# Antibody variants against a PepSY domain-containing protein

Target, a PepSY domain-containing protein from Burkholderiales: MLAMLLATTGLAALSLWPATSDAGDNDHELARQALRQGQVLPLRTVLDQVEQQYQGQVIKVEFDREDGRFVYEIRLLQNDGKVVKLEIDASNGSLISMKRKK

Starting antibody Fv: VH: QVQLVQSGAEVKKPGASVKVSCKASGYNFELAYINWMRQAPGQGLEWMGWILPYFDTPTYADKFQGRVTFTLDTSISTAYMELSRLRSDDTAVYYCARQVGIGGDFDYWGQGTLVTVSS VL: DVVMTQSPLSLPVTLGQPASISCRSSQSLQLSRGNSLLHWYLQKPGQSPQLLIYLASNRASGVPDRFSGSGSGTDFTLKISRVEAEDVGVYYCMQALRPPYTFGQGTKLEIK

This is the structural model for those sequences.
Amino acid sequence: MLAMLLATTGLAALSLWPATSDAGDNDHELARQALRQGQVLPLRTVLDQVEQQYQGQVIKVEFDREDGRFVYEIRLLQNDGKVVKLEIDASNGSLISMKRKK
Amino acid sequence: QVQLVQSGAEVKKPGASVKVSCKASGYNFELAYINWMRQAPGQGLEWMGWILPYFDTPTYADKFQGRVTFTLDTSISTAYMELSRLRSDDTAVYYCARQVGIGGDFDYWGQGTLVTVSS
Amino acid sequence: DVVMTQSPLSLPVTLGQPASISCRSSQSLQLSRGNSLLHWYLQKPGQSPQLLIYLASNRASGVPDRFSGSGSGTDFTLKISRVEAEDVGVYYCMQALRPPYTFGQGTKLEIK
């Protein structure tokens, strides 16, 4: 009987999209634990600053874990109808990437 | 290695305009705000506004609205600040600085450009 | 506008002794528990400002651990555990809650 012991890597998404594991509920719990432990900035606070500083309206948010850090993925609908995706380090608010989507 | 290099010192007469350049290197120019500050001799720092190259849309502090213009040349990763209708109290060192996120911290600064306005 | 008030404005310190600089804001800068939209810069003589502490308590890259920041809401403190000659300059706090971003008046640290 093999014990699978492995769930600590990884990518976790806070959206309706489960991570690559069968532990979709664990992804939401990971986000809650990170917030409770002060490891990430609260999402509402991040969104308030994003809407203040970046052009557009937030239409989607995902919480993810990449390369050992927590990431908010935020999609903004711009006035011209295009979508911009921001990746923000959830612990400190630094912009990791910004890409235009179709 | 992130670097912001500004144009050299300028001497101007009242009523003229000045345009200061800020050339960025070592990062993706479109992804970070360029903030502009000034510092009058012996005084503190004053924020003038910002521009995000990705959107090419500046925001100006109310005090400078109508006199300052921020522009970009993305082909050479350069930001510009132009201040018009200069007065003697515009004499200051002008700085550009990079902001890479929602925290609003300025992690790299240009070396500063002294603008002297005298009659 | 958010008003930032520093004290003291002049801070003579003996080499090797601790130093403490206070910064107060007219509005809460609280972003979350443990993080406020408050940054500290050091401007050494003849130089551009450099980021020292971001989000009230995080040291910027390359900043020695003798520098620490603390505080939340409206009251913030920068501490230097043992002042060295290279620490001479003017220290500024800055709020980034909303534009216009505003700085404190500066605290000039000198070795006496």

Heavy- and light-chain residues carry the prefixes H: and L:, and unprefixed residues belong to the target. Numbering runs sequentially along each chain. All structures and effects here came from a structure prediction model, so real binding may differ.

The site comprised a helix running through Thr45 and Gln53, the adjoining loops, and strand residues including Val84, Met98 and Arg100. At its centre, H:Ile102 of CDR-H3 lay against Val46, Gln49, Val50 and Gln53, and made a main-chain hydrogen bond with Gly93. CDR-H2 covered Tyr54 and the strands, while the light chain followed the surface from Leu41 to Gln52. Each mutant was compared with its parent, the best design up to that point.

## H:p.Thr57Ile

H:Thr57 in CDR-H2 was hydrogen-bonded to Gln55. With isoleucine in its place, the mutant ranked lower than the parent. The new side chain found no stable contact, and H:Tyr54 came away from Val84. Isoleucine keeps threonine's branching but lacks its hydroxyl, so the missing hydrogen bond was the likely cost.

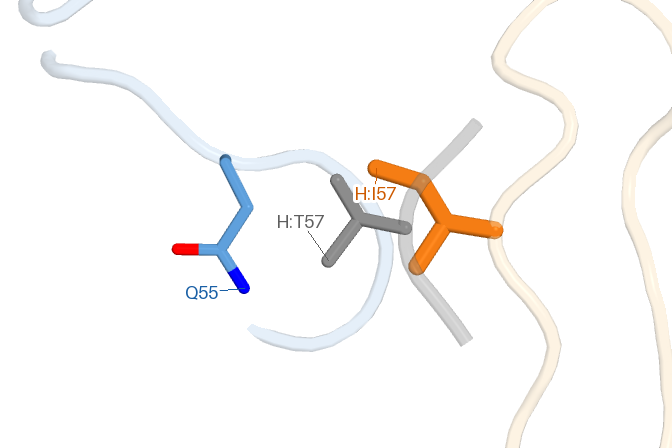
H:p.Thr57Ile beside Gln55, with the old side chain gray, the new one orange and the target blue. Only one of the repeated predictions is pictured each time, with dashes for its possible hydrogen bonds; only those that persist from model to model count as bonds in the text.

## H:p.Phe55Gln

Glutamine replaced H:Phe55, whose ring rested against Tyr54, Gln55 and Gln78. The predicted effect was negative. The mutant could not be placed on the target with confidence, leaving its contacts unknown. A flexible amide was probably a poor substitute for a broad nonpolar ring.

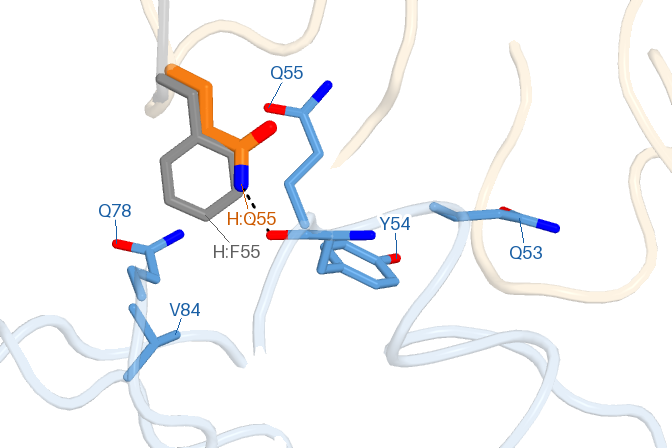
H:p.Phe55Gln with Gln53, Tyr54, Gln55, Gln78 and Val84.

## L:p.Arg33Asp

This edit reversed the charge of L:Arg33, a CDR-L1 residue without a persistent target contact. It was expected to reduce affinity greatly, and no reliable arrangement of the complex emerged. Direct contacts did not explain the loss, though longer-range electrostatics or loop shape may have contributed.

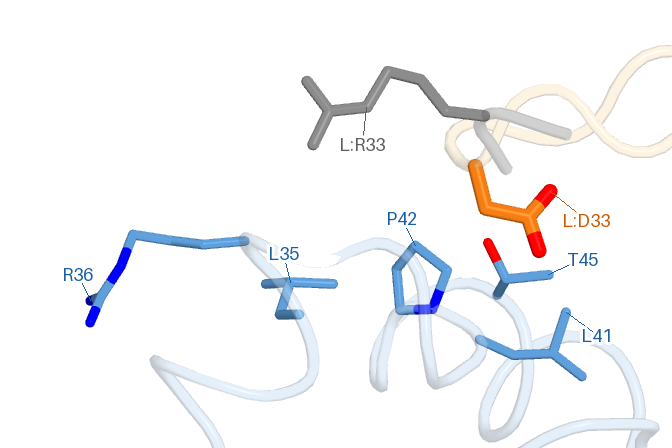
L:p.Arg33Asp with Leu35, Arg36, Leu41, Pro42 and Thr45.

## H:p.Phe55His

Histidine put a smaller, more polar ring where H:Phe55 met Tyr54, Gln55 and Gln78. The mutant ranked far lower. Its position on the target was uncertain, but the result suggested that aromatic character alone was insufficient here.

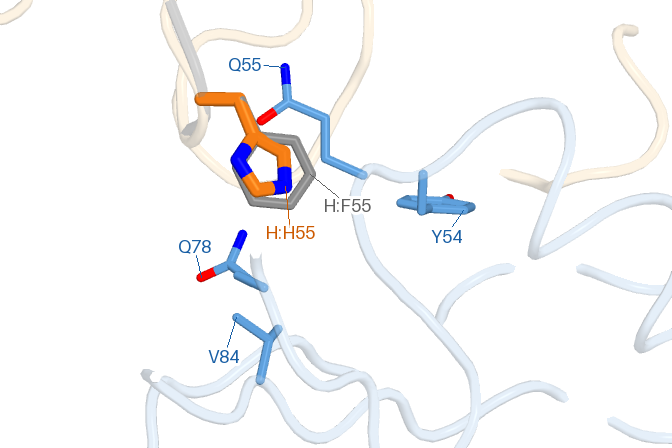
H:p.Phe55His laid onto the parent's pose, with Tyr54, Gln55, Gln78 and Val84.

## H:p.Gly101Asp

H:Gly101 in CDR-H3 only grazed Gln53, Tyr54, Gly93, Ser94 and Leu95. Changing it to aspartate had a strongly negative predicted effect, with no dependable pose to inspect. There may have been little room for a charged side chain so close to the target, or the loop may have needed glycine's backbone freedom.

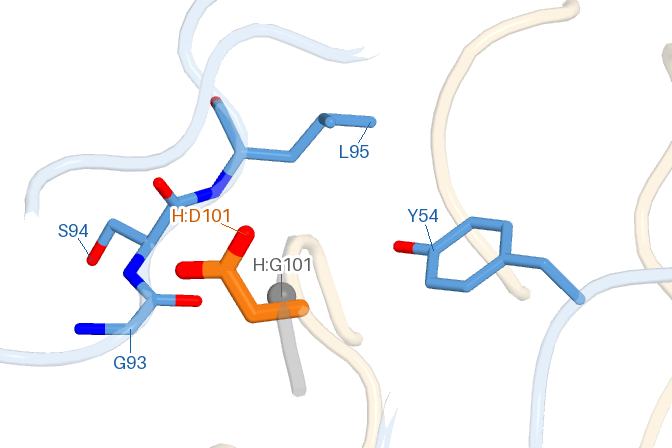
H:p.Gly101Asp superimposed on the parent's pose, with Tyr54, Gly93, Ser94 and Leu95.

## H:p.Asp105Arg

Further along CDR-H3, arginine replaced H:Asp105, which had no regular partner on the target. The edit was expected to enhance affinity, and this mutant became the parent.

H:Arg105 lay against Asn92 and hydrogen-bonded to its backbone and to Ser94. Arginine's reach and hydrogen-bond donors probably suited this loop, since a short carboxylate cannot donate to a carbonyl. Nearby, the backbone of H:Gly101 took over from that of H:Ile102 in bonding to Gln53. H:Tyr54 lost contact with Val84, as did L:Leu31 with Leu41.

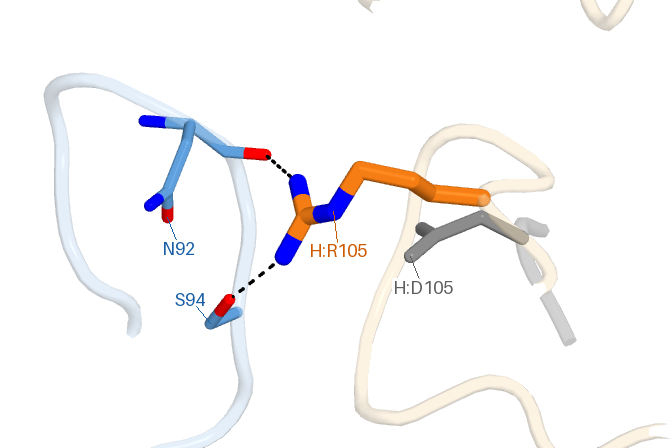
H:p.Asp105Arg with Asn92 and Ser94.

## H:p.Tyr54Phe

In the new parent, H:Tyr54 of CDR-H2 leaned on Met98. Removing its hydroxyl gave a mutant that ranked higher, and the edit was carried forward.

H:Phe54 contacted Val84, Met98 and Arg100, and its backbone hydrogen-bonded to Arg100. Its neighbours also closed in, H:Leu52 on Met98 and H:Phe55 on Val84, while the H:Gly103 backbone bonded to Gln53. Without a hydroxyl to accommodate, the ring probably settled more easily onto this largely nonpolar part of the strands.

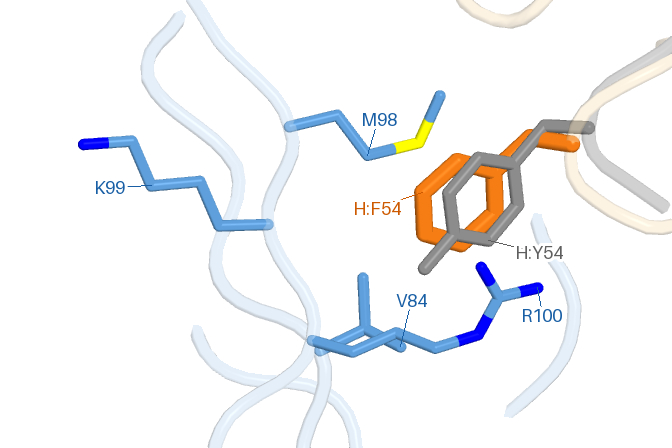
H:p.Tyr54Phe with Val84, Met98, Lys99 and Arg100.

## H:p.Phe55His beside H:Phe54

Histidine was now introduced in a parent where H:Phe55 touched Val84 as well as Tyr54, Gln55 and Gln78. The predicted effect was strongly negative.

H:His55 stayed against Tyr54 and made hydrogen bonds to its backbone and to Gln78, but gave up Gln55 and Val84. H:Leu52 also left Met98, and L:Pro99 left Gln52. The polar bonds apparently could not repay the lost packing, consistent with both earlier substitutions here.

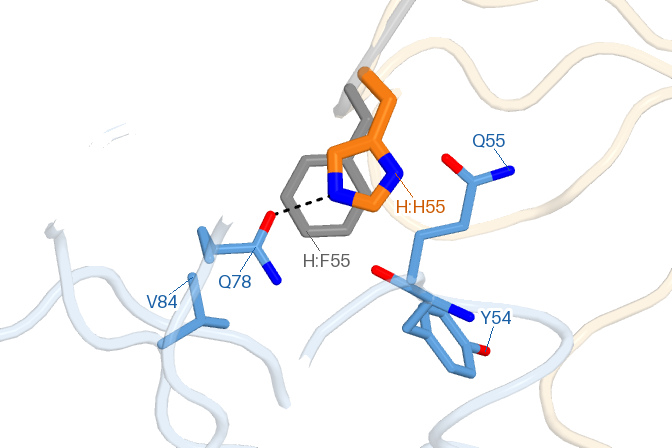
H:p.Phe55His with Tyr54, Gln55, Gln78 and Val84.

## L:p.Asn35Tyr

L:Asn35 in CDR-L1 sat against Leu41. The tyrosine mutant ranked about level with the parent, which was retained. The ring still touched only Leu41. L:Leu31 reached Gln49 and L:Ser32 hydrogen-bonded to Thr45, but the L:Leu97 backbone lost its bond to Gln49, so the changes may have cancelled.

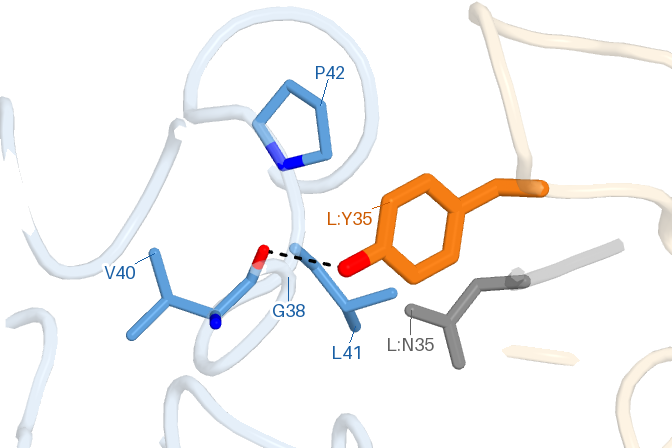
L:p.Asn35Tyr with Gly38, Val40, Leu41 and Pro42.

## H:p.Leu52Val

H:Leu52 in CDR-H2 bridged Tyr54 and Met98 of the target. Shortening it to valine was expected to reduce affinity. H:Val52 kept no consistent contact, most likely because it could not reach either hydrophobic partner.

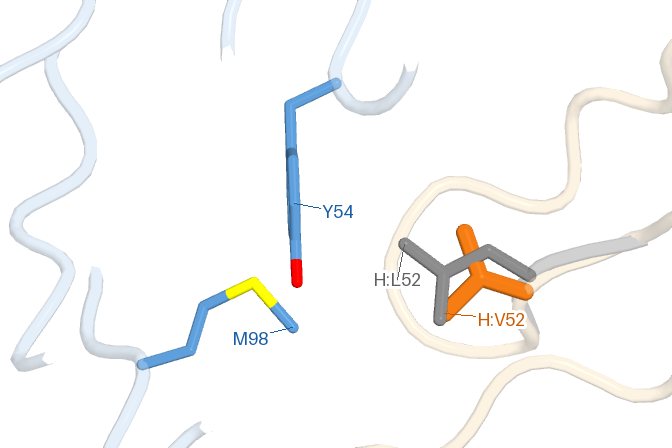
H:p.Leu52Val with Tyr54 and Met98.

## H:p.Arg105Pro

Proline took the place of H:Arg105, which engaged Asn92 and Ser94. This mutant ranked lower, so arginine stayed. H:Pro105 had no lasting target contact, H:Ile102 lost Gln53 and L:Pro99 lost Gln52, although H:Phe54 gained Lys99 and H:Phe55 gained Met98. Losing arginine's hydrogen bonds probably mattered, and proline may also have constrained the loop.

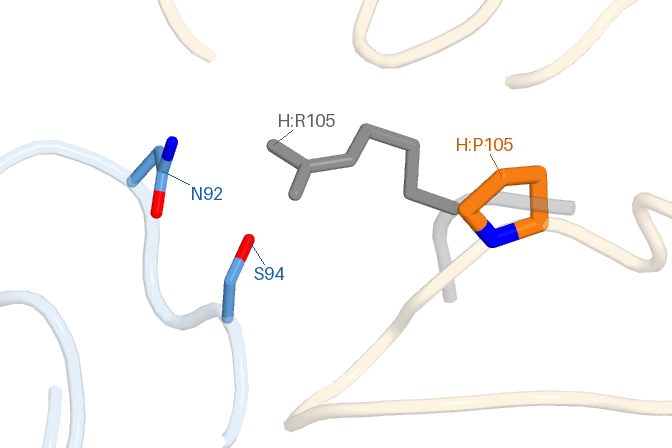
H:p.Arg105Pro with Asn92 and Ser94.

## L:p.Leu31Val

L:Leu31 in CDR-L1 touched Thr45 on the helix. The predicted effect of valine was positive, making this mutant the next parent.

L:Val31 kept the Thr45 contact, and the differences lay elsewhere. H:Ile102 reached Ile88, the H:Gly103 backbone bonded to Gln49, and L:Asn35 bonded to the Gly38 backbone. Meanwhile, L:Leu37 eased away from Gln49 and L:Pro99 from Gln52. The shorter side chain may have let the Fv seat more favorably around CDR-H3.

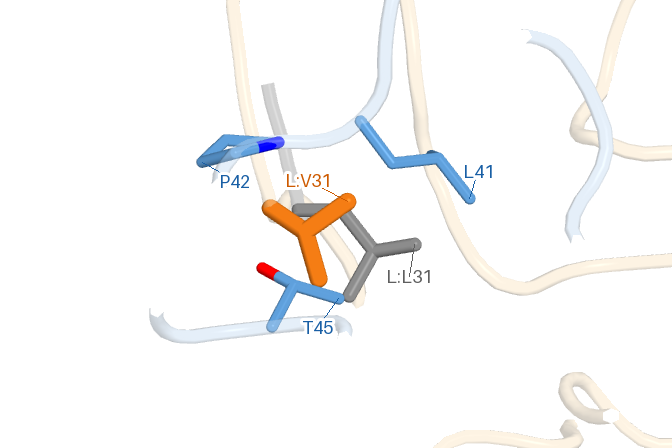
L:p.Leu31Val with Leu41, Pro42 and Thr45.

## L:p.Gly34Arg

Arginine was placed at L:Gly34, a CDR-L1 position with no sustained target contact. Predicted affinity was essentially unchanged, and the edit was not kept. L:Arg34 hydrogen-bonded to the Gln37 backbone and lay against Gly38. At the rim of the site, those gains may only have offset the cost of ordering a long side chain.

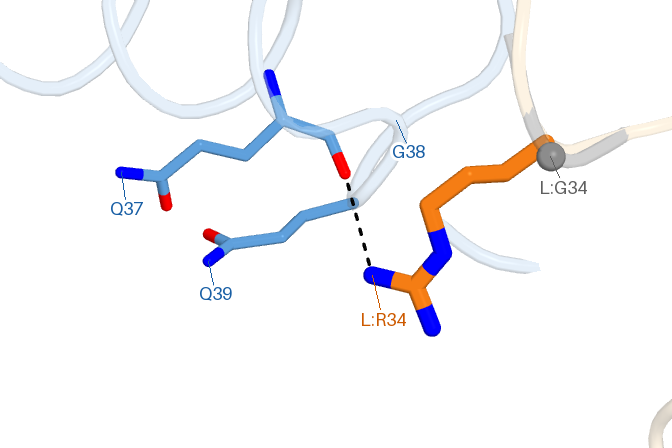
L:p.Gly34Arg with Gln37, Gly38 and Gln39.

## H:p.Ile102Leu

H:Ile102 now sat among Val46, Gln49, Val50, Gln53, Ile88 and Gly93. Swapping it for its isomer leucine had a negative predicted effect. H:Leu102 preserved most of these contacts and the main-chain bond with Gly93, but traded Gln53 for Tyr54, and L:Leu55 lost Leu41. The pocket seemed sensitive to side-chain shape as well as hydrophobicity.

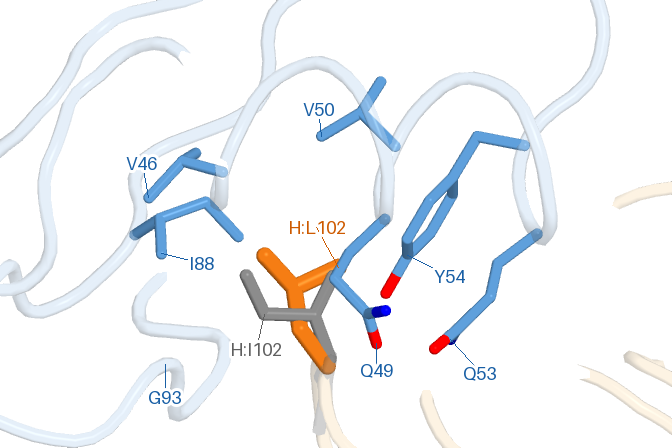
H:p.Ile102Leu with Val46, Gln49, Val50, Gln53, Tyr54, Ile88 and Gly93.

## H:p.Phe54Ile

This edit exchanged the ring of H:Phe54, which spanned Val84, Met98 and Arg100, for a branched aliphatic chain. The mutant ranked far below the parent. H:Ile54 held only Met98 and lacked the backbone bond to Arg100. H:Phe55 also lost Val84, and the L:Leu97 backbone lost its bond to Gln52. Taken with the tyrosine comparison, this suggested a need for a side chain both flat and nonpolar.

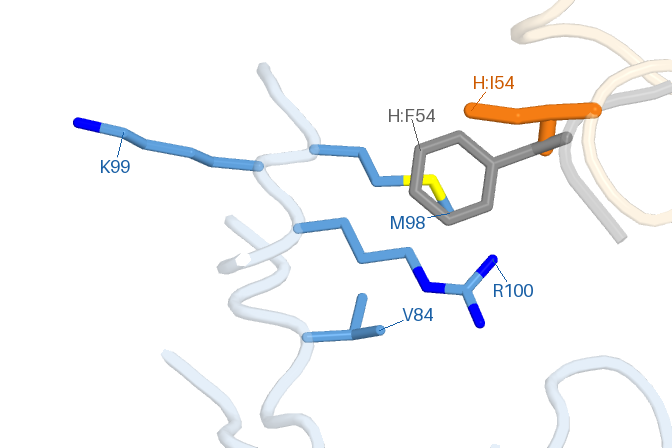
H:p.Phe54Ile with Val84, Met98, Lys99 and Arg100.

## L:p.Val31Thr

Threonine put a hydroxyl in place of a methyl of L:Val31, next to Thr45. It was expected to reduce affinity. The Thr45 contact survived and L:Pro99 regained Gln52, but H:Ile102 no longer reached Ile88. Since valine outranked both leucine and threonine, the position appeared to prefer a compact, nonpolar side chain.

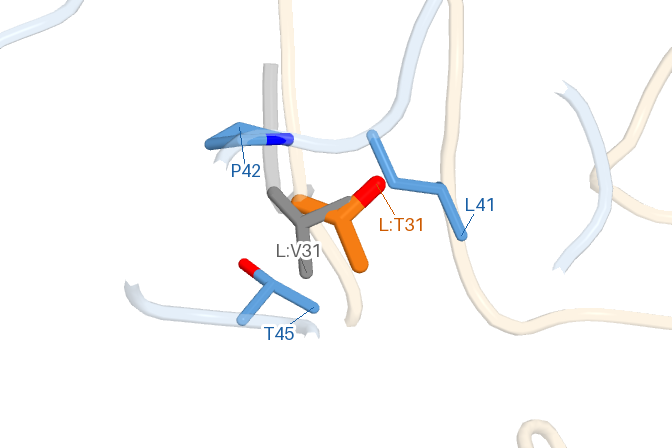
L:p.Val31Thr with Leu41, Pro42 and Thr45.

## L:p.Pro99Leu

L:Pro99 in CDR-L3 just brushed Gln52. The predicted effect of leucine was roughly neutral, so the parent stood. L:Leu99 made fuller contact with Gln52, but the L:Leu97 backbone lost its hydrogen bond to the same residue, plausibly an even exchange.

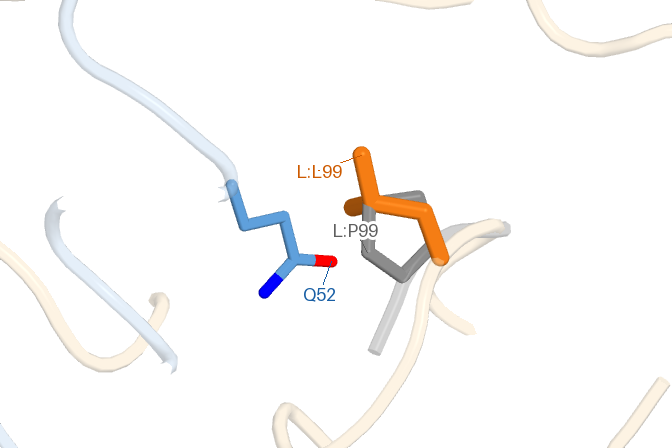
L:p.Pro99Leu with Gln52.

## L:p.Leu37His

Histidine replaced L:Leu37 of CDR-L1, which made only glancing contact with Thr45 and Gln49. The edit was expected to reduce affinity sharply.

L:His37 lay against Gln49 and hydrogen-bonded to it, L:Asn35 bonded to Thr45, and H:Leu31 reached Leu95. However, H:Tyr33 lost its packing with Tyr54, H:Phe54 with Val84 and H:Ile102 with Val46. Accommodating the polar ring may have shifted the heavy chain off more valuable hydrophobic contacts.

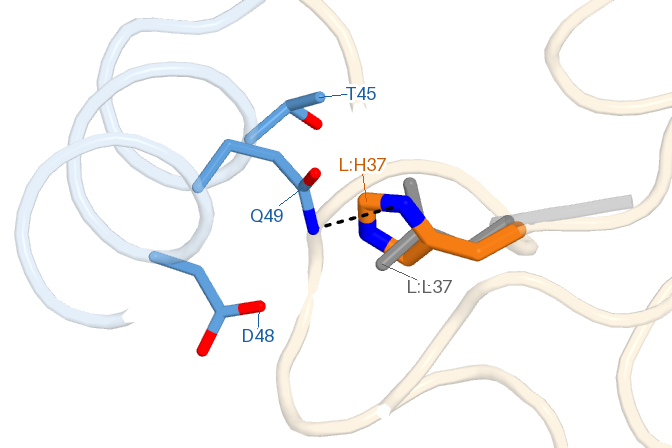
L:p.Leu37His with Thr45, Asp48 and Gln49, the parent laid onto the mutant's pose.

## H:p.Tyr54Phe/H:p.Asp105Arg/L:p.Leu31Val

The best design overall combined these edits. It ranked far higher than the starting Fv, and its interface was predicted with confidence.

Final sequence: VH: QVQLVQSGAEVKKPGASVKVSCKASGYNFELAYINWMRQAPGQGLEWMGWILPFFDTPTYADKFQGRVTFTLDTSISTAYMELSRLRSDDTAVYYCARQVGIGGRFDYWGQGTLVTVSS VL: DVVMTQSPLSLPVTLGQPASISCRSSQSLQVSRGNSLLHWYLQKPGQSPQLLIYLASNRASGVPDRFSGSGSGTDFTLKISRVEAEDVGVYYCMQALRPPYTFGQGTKLEIK

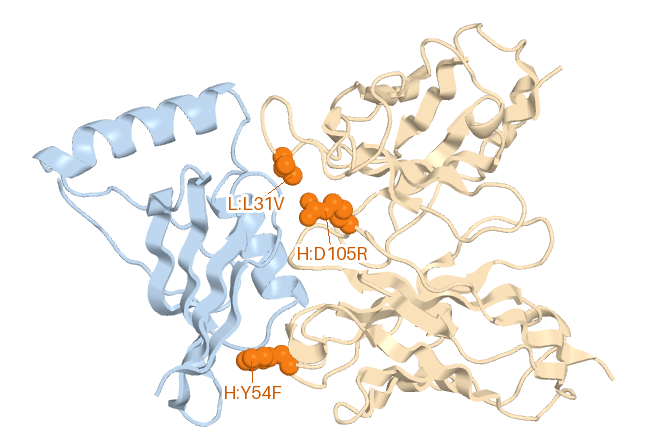
The whole final complex, with the target pale blue, the binder pale orange and the side chains of H:Phe54, H:Arg105 and L:Val31 as orange spheres.

## What this target wants from a binder

The predictions favored an interface carried by closely fitted hydrophobic side chains on the heavy chain. H:Ile102 suited the pocket between the helix and Ile88, while H:Leu52, H:Phe54 and H:Phe55 covered the patch formed by Tyr54, Val84 and Met98. Around them, the preferred residues were a hydrogen-bonding H:Thr57 facing Gln55, a minimal H:Gly101, and a long donor, H:Arg105, reaching Asn92 and Ser94. On the light chain, the predictions favored compact, nonpolar L:Val31 against Thr45, along with keeping L:Leu37 and L:Arg33 despite their scant direct contact.

They argued against polar replacements for H:Phe55 or L:Leu37, aspartate at H:Gly101 or L:Arg33, and shortening or reshaping the heavy chain's hydrophobic anchors. Larger side chains at the light-chain rim brought no clear predicted benefit, and new hydrogen bonds were a poor bargain when the heavy chain lost much of its packing in return.